The target is a DUF3108 domain-containing protein from Maricaulis sp.

Target sequence: MFSSLLSACAAFIWFSSAHAQEVDYLDRIDRERLASGEIHLGLFLNGQRDGSFHLGWQLDGDDIHAFDRSMLASQEIYETMDVRLAANDLSPRSADIRFHAGLDIFEFDVDFEPNSVSNTITTTRPRGEDSTQTLSAPLPDGTLARVTAFILPAIMHLEVGESMRFDWYALLSHGVAQITLSAVERVEIETPAGPFTTTRIELRGGAPENDIFVDTESGDIVRIDVLGQDMSFLKLADD

Starting nanobody, numbered sequentially along its chain: DVQLVESGGGLVQPGGSLRLSCAASESLLRLNLLAWYRQGPGEQRELVAVIFFGIFTNYADSVKGRFTISRDNAKNMVYLLMSNLRPEDTAVYYCNRYGGEPWGQGTQVTVSS

This is the structural model for those sequences.
């Protein structure tokens, strides 16, 4: 029993060592793609077009400036995000997020230090009291901004069977979540822009959880699913 | 502005469950970000859970996998289902709009054998 398990483990270990399983994102970054890029997808809620997701990034000196504009129209939500990341390791330096939810406006002014975060939250309510509060917390080394989890699949080439892990700062809960990105299968998908052969990457550990579909030909993200909801972001046909 | 009134607290044994309720004075359909907070003895008030639109939820690390926030728009109610309760969950629990003031009375949860 014990010796046959060891033999099976040895054979399994040898097979596993022929393929890298966990990778360090710093070793996999395509610096040309990191210098500038974008993700522009339409949002579909319950099968109906209901908004958009547009994330762009560009190198600006020693920083990456990431900018996001997202909308969920039926819920009167839209978000803008302005994030500064260190170009060398994508560590966050600052984030300014404006989240509009109906008539309420939430503004997050996030300042990252090497092992701590300060988040000043301002709420503006036409039918209520405005408020401002500042929250601070320690951060583990290497904690990333959430936006980086969507940039990474677009600036790397993950092979099926490869994964990576990191922590991210969870804005709304003011906490830290342990995240994995795992390239789990090659799959053909349909989008309004047509069919694509993709690598499906699982984003797990945070909230919400996602599946991210990277076109094997271009390296671009062409679909993002929100798990637990009938909500997907899909590449649109050119207009 | 909307009033949010907490109820459902009590004494419970470790490992037990409890459901907290939050009644809104007007329709929840216009309230986009709702949250539960708690404040333990001698501690700062901390976020426990947030829900927006009944679609997205976030939880403090200390309660992930044990607590569930939900809302019932027809009844104008927000809920916090707490499972596998621990002594460190002992606190006054508050329901409010995310980042909101003022605070209500809260509802006491005590976890002890």
């Amino acid at each position: 029993m014990f010796s046959s398990l060891l033999s099976a483990c040895a054979a399994f270990i040898w097979f596993s060592s022929a393929h890298a399983q966990e990778v360090d994102y710093l070793d996999r970054i395509d610096r040309e793609r990191l210098a500038s890029g974008e993700i522009h997808l339409g949002l579909f809620l319950n099968g109906q077009r209901d908004g958009s997701f547009h994330l762009g990034w560009q190198l600006d000196g020693d920083d990456i400036h990431a900018f996001d504009r997202s909308m969920l129209a039926s819920q009167e939500i839209y978000e803008t995000m302005d994030v500064r990341l260190a170009a060398n390791d994508l560590s966050p330096r600052s984030a300014d997020i404006r989240f509009h939810a109906g008539l309420d406006i939430f503004e997050f002014d996030v300042d990252f230090e090497p092992n701590s975060v300060s988040n000043t939250i301002t709420t503006t309510r036409p039918r209520g009291e405005d408020s401002t509060q500042t929250l601070s917390a320690p951060l583990p080394d290497g904690t990333l901004a959430r936006v980086t989890a969507f940039i990474l699949p677009a600036i790397m080439h993950l092979e099926v069977g490869e994964s990576m892990r990191f922590d991210w700062y969870a804005l709304l809960s003011h906490g830290v979540a342990q995240i994995t990105l795992s390239a789990v299968e090659r799959v053909e998908i349909e989008t309004p822009a047509g069919p694509f052969t993709t690598t499906r990457i699982e984003l797990r550990g945070g909230a919400p959880e996602n599946d991210i579909f990277v076109d094997t030909e271009s390296g671009d993200i062409v679909r993002i699913d929100v798990l637990g909801q009938d909500m997907s972001f899909l590449k649109l046909a050119d207009d | 502005d909307v009033q949010l009134v907490e109820s459902g607290g009590g004494l419970v044994q470790p490992g037990g469950s409890l459901r907290l309720s939050c009644a809104a004075s007007e329709s929840l359909l216009r309230l986009n970000l709702l949250a539960w907070y708690r404040q333990g003895p001698g501690e700062q008030r901390e976020l426990v859970a947030v829900i927006f639109f009944g679609i997205f939820t976030n939880y403090a690390d200390s309660v992930k996998g044990r607590f569930t926030i939900s809302r019932d728009n027809a009844k104008n109610m927000v809920y916090l289902l707490m499972s596998n309760l621990r002594p460190e969950d002992t606190a006054v629990y508050y329901c409010n709009r995310y980042g909101g003031e003022p605070w209500g009375q809260g509802t006491q949860v005590t976890v002890s054998s």

Every structure and every change in binding described here comes from prediction, not measurement.

Should we expect F56L, in the binder's CDR2, to boost binding? No, expect a steep decline. The phenylalanine rests against the target's P208, V226 and Q229, whereas the leucine candidate cannot be placed reliably on the target. Both side chains are hydrophobic, so the ring's size or flatness may matter. We keep the starting sequence as the working design.

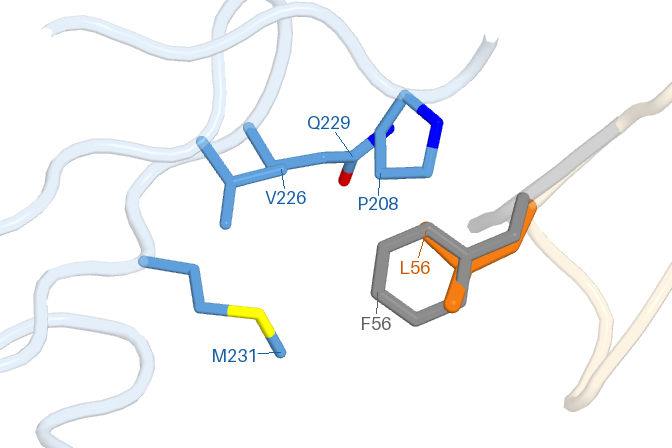
F56L laid onto the earlier design's pose, with the old side chain gray, the new one orange and target residues P208, V226, Q229 and M231 blue. Here and below, any dashes link polar atoms that lie close in one sampled model; the description keeps to bonds found in a majority of the models.

How should N58E, also in CDR2, rank against the working design? Above it in predicted binding. Asparagine only grazes the target's L172, S173 and A207. Glutamate hydrogen-bonds to the backbone of L172 and S173 and to the serine's side chain, probably because it reaches farther and accepts hydrogen bonds well. The binder's K64 also gains a bond to the backbone of target V176. We carry N58E forward.

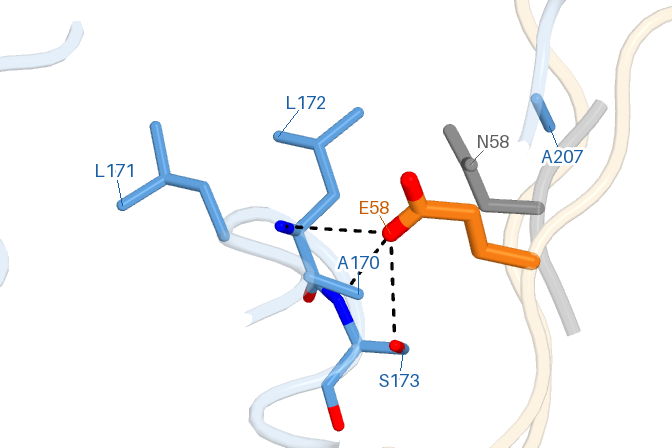
N58E beside target residues L172, S173 and A207.

After Y98V in CDR3, does binding go down? Yes, it is predicted to fall sharply. Tyrosine nestles against the target's F106, F108 and L172 and hydrogen-bonds to the L172 backbone, while its own backbone bonds to target R125. With valine, no dependable complex emerges. A short, branched side chain presumably cannot fill this space, and Y98 stays.

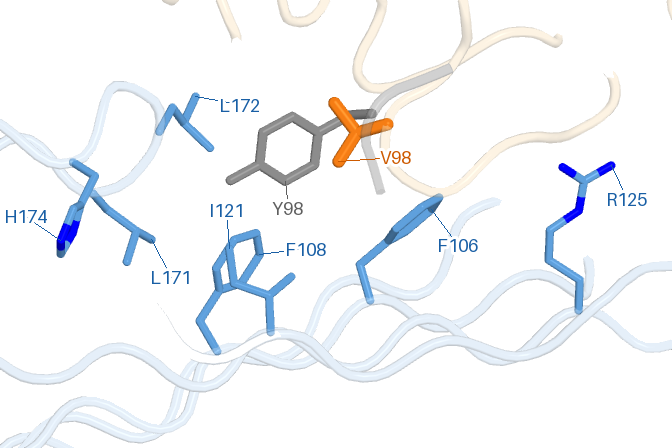
Y98V among target residues F106, F108, R125 and L172.

Does pairing Y98R with G99E in CDR3 weaken or strengthen the grip? It greatly weakens the predicted grip, leaving the binding mode uncertain. Arginine brings charge to the tyrosine's hydrophobic surroundings, and glutamate replaces a glycine whose backbone bonds to target S131. Either could be responsible, and we keep neither.

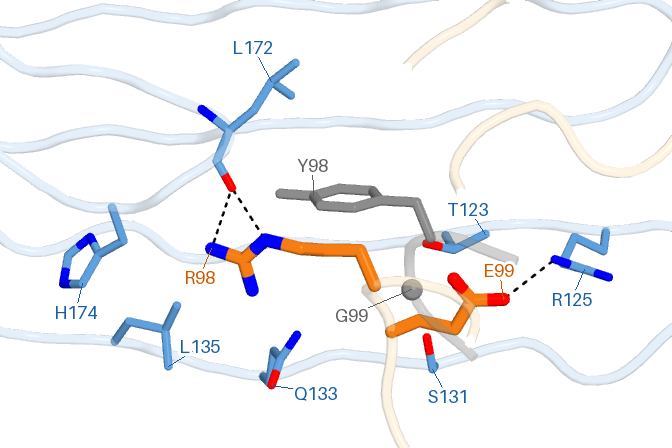
Y98R and G99E near target residues R125, S131 and L172.

Is a boost likely from R30F in CDR1 together with Y98I? No, a large decline is expected, and the candidate finds no convincing position on the target. It gives up the arginine's salt bridge to target E76 as well as the tyrosine's ring and hydroxyl. Given Y98V, losing the tyrosine may suffice, but we cannot separate the two. Both are discarded.

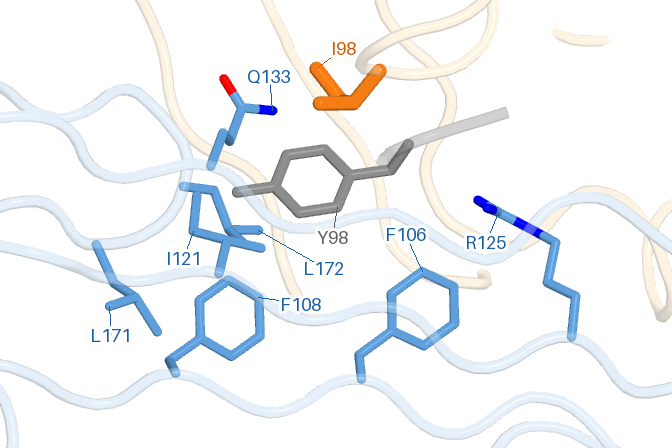
Y98I with target residues F106, F108 and L172.

Where should we rank a candidate with F56I and Y59F in CDR2 plus R97L and Y98F in CDR3? Below the working design in predicted binding. I56 retains target P208 but not V226 or Q229, F59 loses a backbone hydrogen bond to target S173, and L97 cannot form the salt bridge to target D104. F98 meets the target's I121 and L172, but loses F106, F108 and the hydrogen bonds Y98 made. With losses so scattered, no single mutation takes the blame, and none is kept.

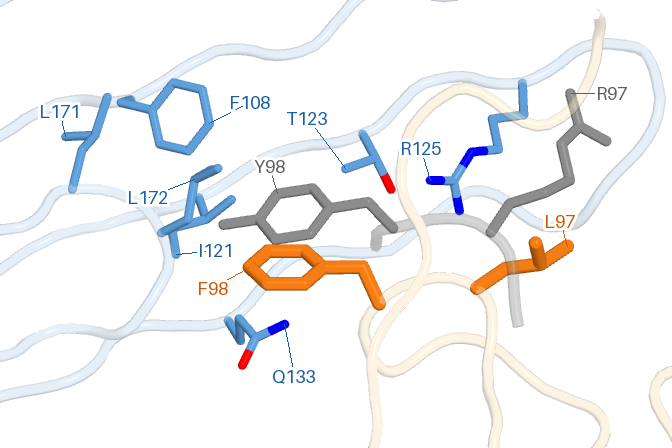
Y98F and R97L beside target residues F108, I121, R125 and L172.

Does binding drop after L29S in CDR1 and G99N in CDR3? No, it is predicted to stay about level. Binder position 29 has no lasting contact either way. N99 adds hydrogen bonds with the target's T123, S131 and R125, but the binder's R97 loses its salt bridge and its L33 leaves target L172. Perhaps these cancel. The working design stands.

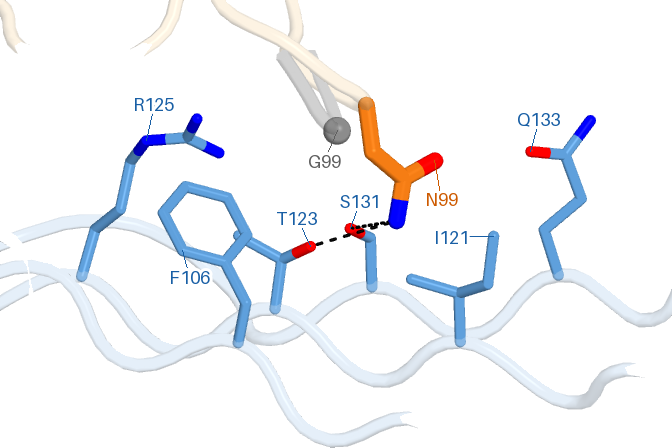
G99N near target residues T123, R125 and S131.

Do N32L and L33F in CDR1, with Y98N and G100D in CDR3, loosen or tighten the hold? They loosen the modelled hold severely, and no trustworthy arrangement remains. Previously, N32 contacted target Q75 and I77, L33 lay against target F99, F106 and L172, and G100 skimmed target R125. Replacing Y98 is again a suspect, though any of the four could contribute. We set them aside.

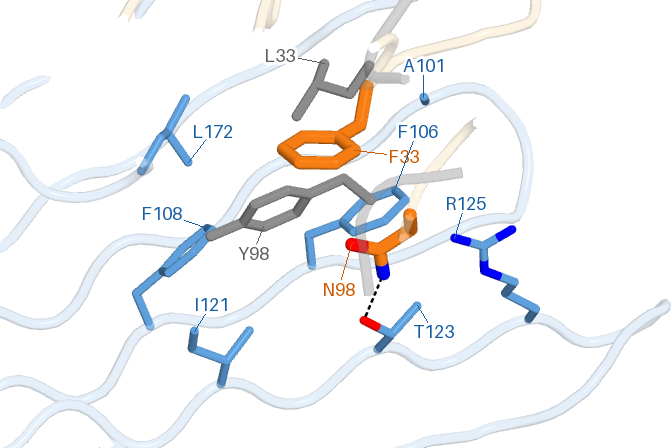
Y98N and L33F among target residues F106, F108 and L172.

Should we expect T57S in CDR2 and G99A in CDR3 to improve binding? Yes, a gain is predicted. Serine, like threonine, only brushes target A207. Alanine keeps the backbone bond to target S131 and adds one to R125, possibly by steadying the loop. Elsewhere, the binder's G54 bonds to target Q229, and its F56 reaches target L172 and A207. The credit belongs to the pair, and both join the working design.

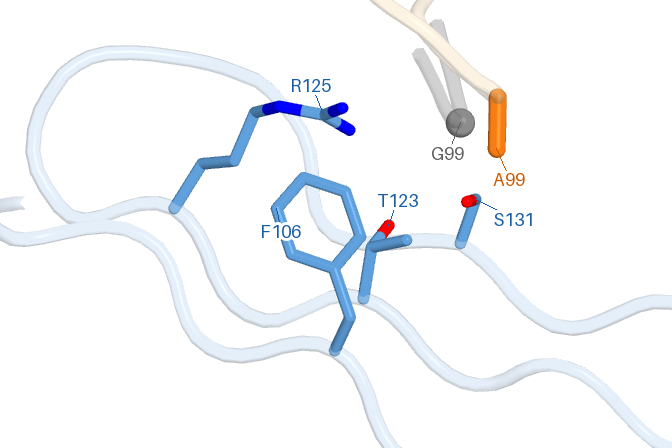
G99A beside target residues R125 and S131.

How does L33W in CDR1 compare with the working design? Its predicted binding ranks lower. Leucine touches target F106, while tryptophan spreads across the target's F99, F106, F108 and L172. Yet in CDR2, G54 loses its bond to target Q229 and I55 leaves target M231. The bulky ring may shift how the whole binder sits, so we keep leucine.

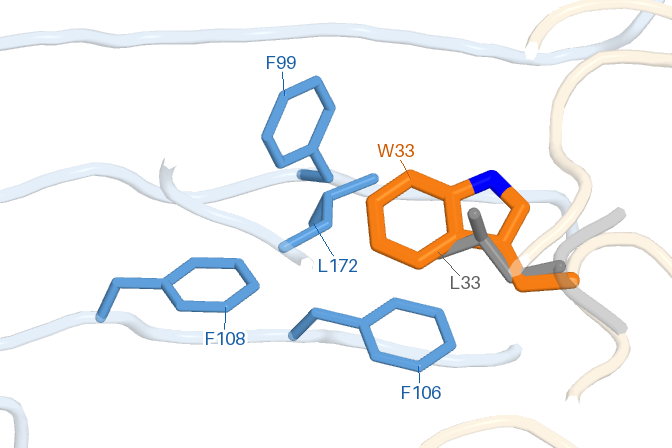
L33W with target residues F99, F106, F108 and L172.

With Y98W, does binding go down? Yes, according to the prediction. Tryptophan preserves the tyrosine's contacts and adds target I121, although the binder's neighboring A99 loses its backbone bond to target S131. The larger ring might nudge the loop, but the contacts explain this decline only partly. Y98 remains.

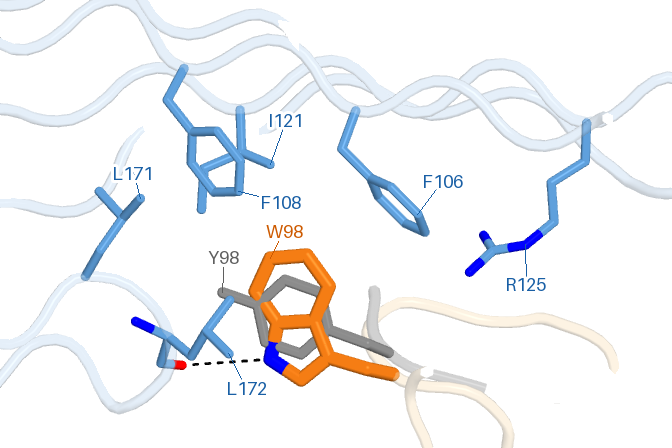
Y98W among target residues F106, F108, I121 and L172.

Does A99N weaken or strengthen the grip? Neither, as the computed grip is essentially unchanged. Asparagine keeps alanine's backbone bonds and adds side-chain hydrogen bonds to target T123 and S131. As with the earlier asparagine candidate, the salt bridge from binder R97 to target D104 disappears, which may offset the gain. The working design is unchanged.

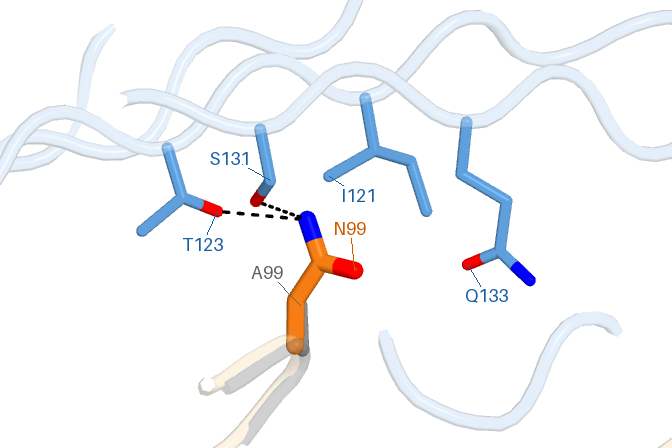
A99N near target residues T123, S131 and Q133.

Can we expect a boost from N32S in CDR1, F53L and G54N in CDR2, and A99N together? Yes, stronger binding is predicted. N99 now hydrogen-bonds to target Q133 as well as T123 and S131. S32 gives up a bond to the backbone of target A101, L53 keeps target Q75 but releases I77, and N54 preserves the backbone bond to target Q229. Since A99N alone made little difference, the gain seems to need at least one of its companions. All four are carried forward.

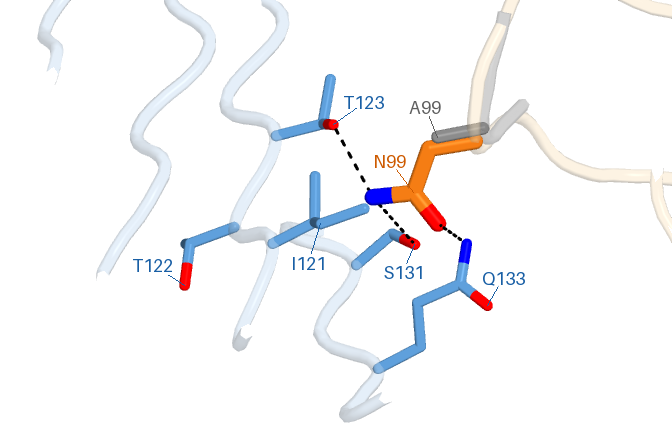
A99N with target residues I121, T123, S131 and Q133.

Where does a CDR2 bearing V50G, F52Y, I55S and S57A place the binder? Far below the working design in predicted binding. G50 all but loses target L172, Y52 trades target I77 and F99 for L172, and S55 loses the close fit against target Q229 and M231. A57 gains a backbone bond with target A207, apparently too little to repay the lost hydrophobic contact. We keep none of them.

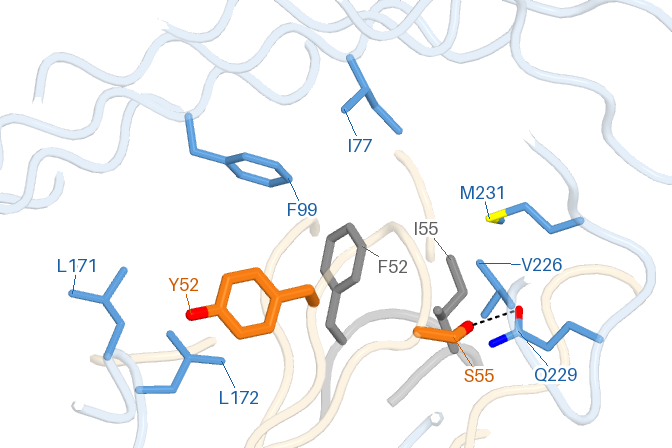
F52Y and I55S beside target residues I77, F99, L172, Q229 and M231.

Does binding fall with I55N alone? Yes, the predicted fall is large. Isoleucine lies against the target's Q229 and M231, while the similarly sized but polar asparagine scarcely reaches Q229. This suggests a need for nonpolar surface here, which could also help explain the candidate containing I55S. I55 stays.

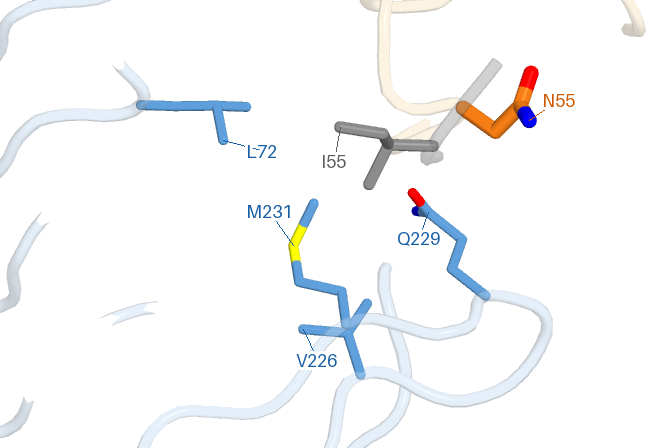
I55N near target residues V226, Q229 and M231.

Do L33F, I55H, Y59A and N99K, spread over all three CDRs, weaken or strengthen the hold? They are predicted to weaken it greatly, with no reliable complex to inspect. Histidine replaces the nonpolar I55, lysine replaces the amide bonded to target T123, S131 and Q133, phenylalanine adds bulk beside target F99 and F106, and alanine removes a ring near target S173. We cannot apportion the damage, and we discard all four.

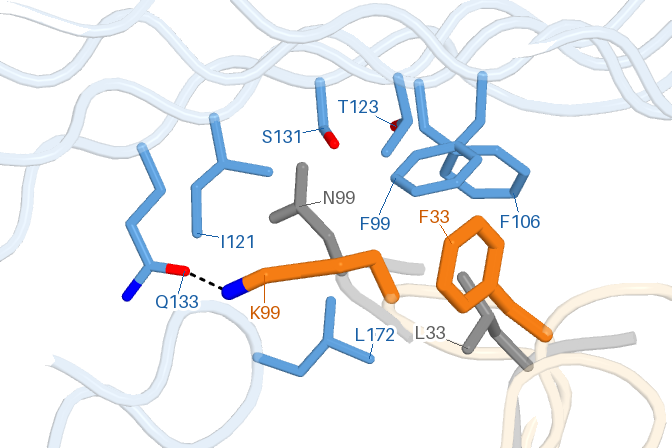
N99K and L33F with target residues F99, F106, T123, S131 and Q133.

Should F52I with L53F in CDR2 boost binding? No, expect a decline. I52 keeps target F99 but exchanges I77 for L172, while F53 adds target I77 and A101 to its contact with Q75. Farther along the binder, F56 leaves target L172 and A207, and Y59 loses its bond to target S173. Those losses may outweigh the local gains, so neither mutation is kept.

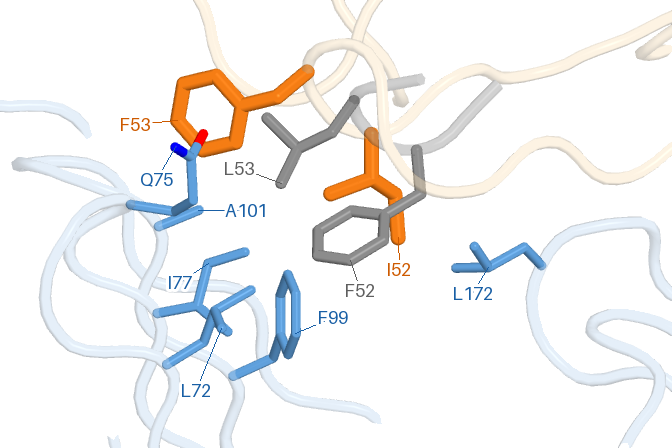
L53F and F52I among target residues Q75, I77, F99, A101 and L172.

The best design overall carries N32S, F53L, G54N, T57S, N58E and G99N. It is predicted to bind far better than the starting nanobody, and its interface is modelled with confidence.

Final sequence: DVQLVESGGGLVQPGGSLRLSCAASESLLRLSLLAWYRQGPGEQRELVAVIFLNIFSEYADSVKGRFTISRDNAKNMVYLLMSNLRPEDTAVYYCNRYNGEPWGQGTQVTVSS

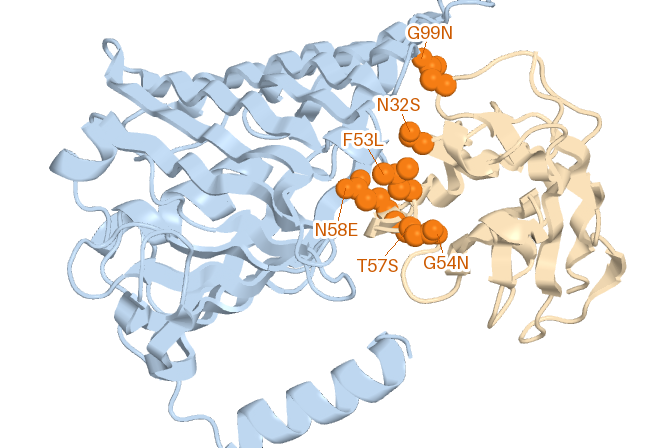
The whole final complex, with the target pale blue, the binder pale orange and side chains that differ from the start as orange spheres.

What, then, does this target want from a binder? The predictions favor tyrosine at binder position 98, with its ring against the target's F106, F108, I121 and L172 and a hydrogen bond to the L172 backbone. They also favor a moderately sized leucine at 33 beside target F99 and F106, a nonpolar isoleucine at 55 against target Q229 and M231, and an aromatic ring at 56 by target P208. The binder's F52 covers target I77 and F99, though it was never changed alone.

Around these hydrophobic contacts, the predictions favor glutamate at binder position 58, bonding to target L172 and S173. Asparagine at 99 suits the target's polar T123, S131 and Q133, but accompanies a gain only alongside the mutations at 32, 53 and 54. The predictions argue against replacing Y98, making 55 polar, shrinking 56 or enlarging 33, and against trusting a new contact before checking what the rest of the interface gives up.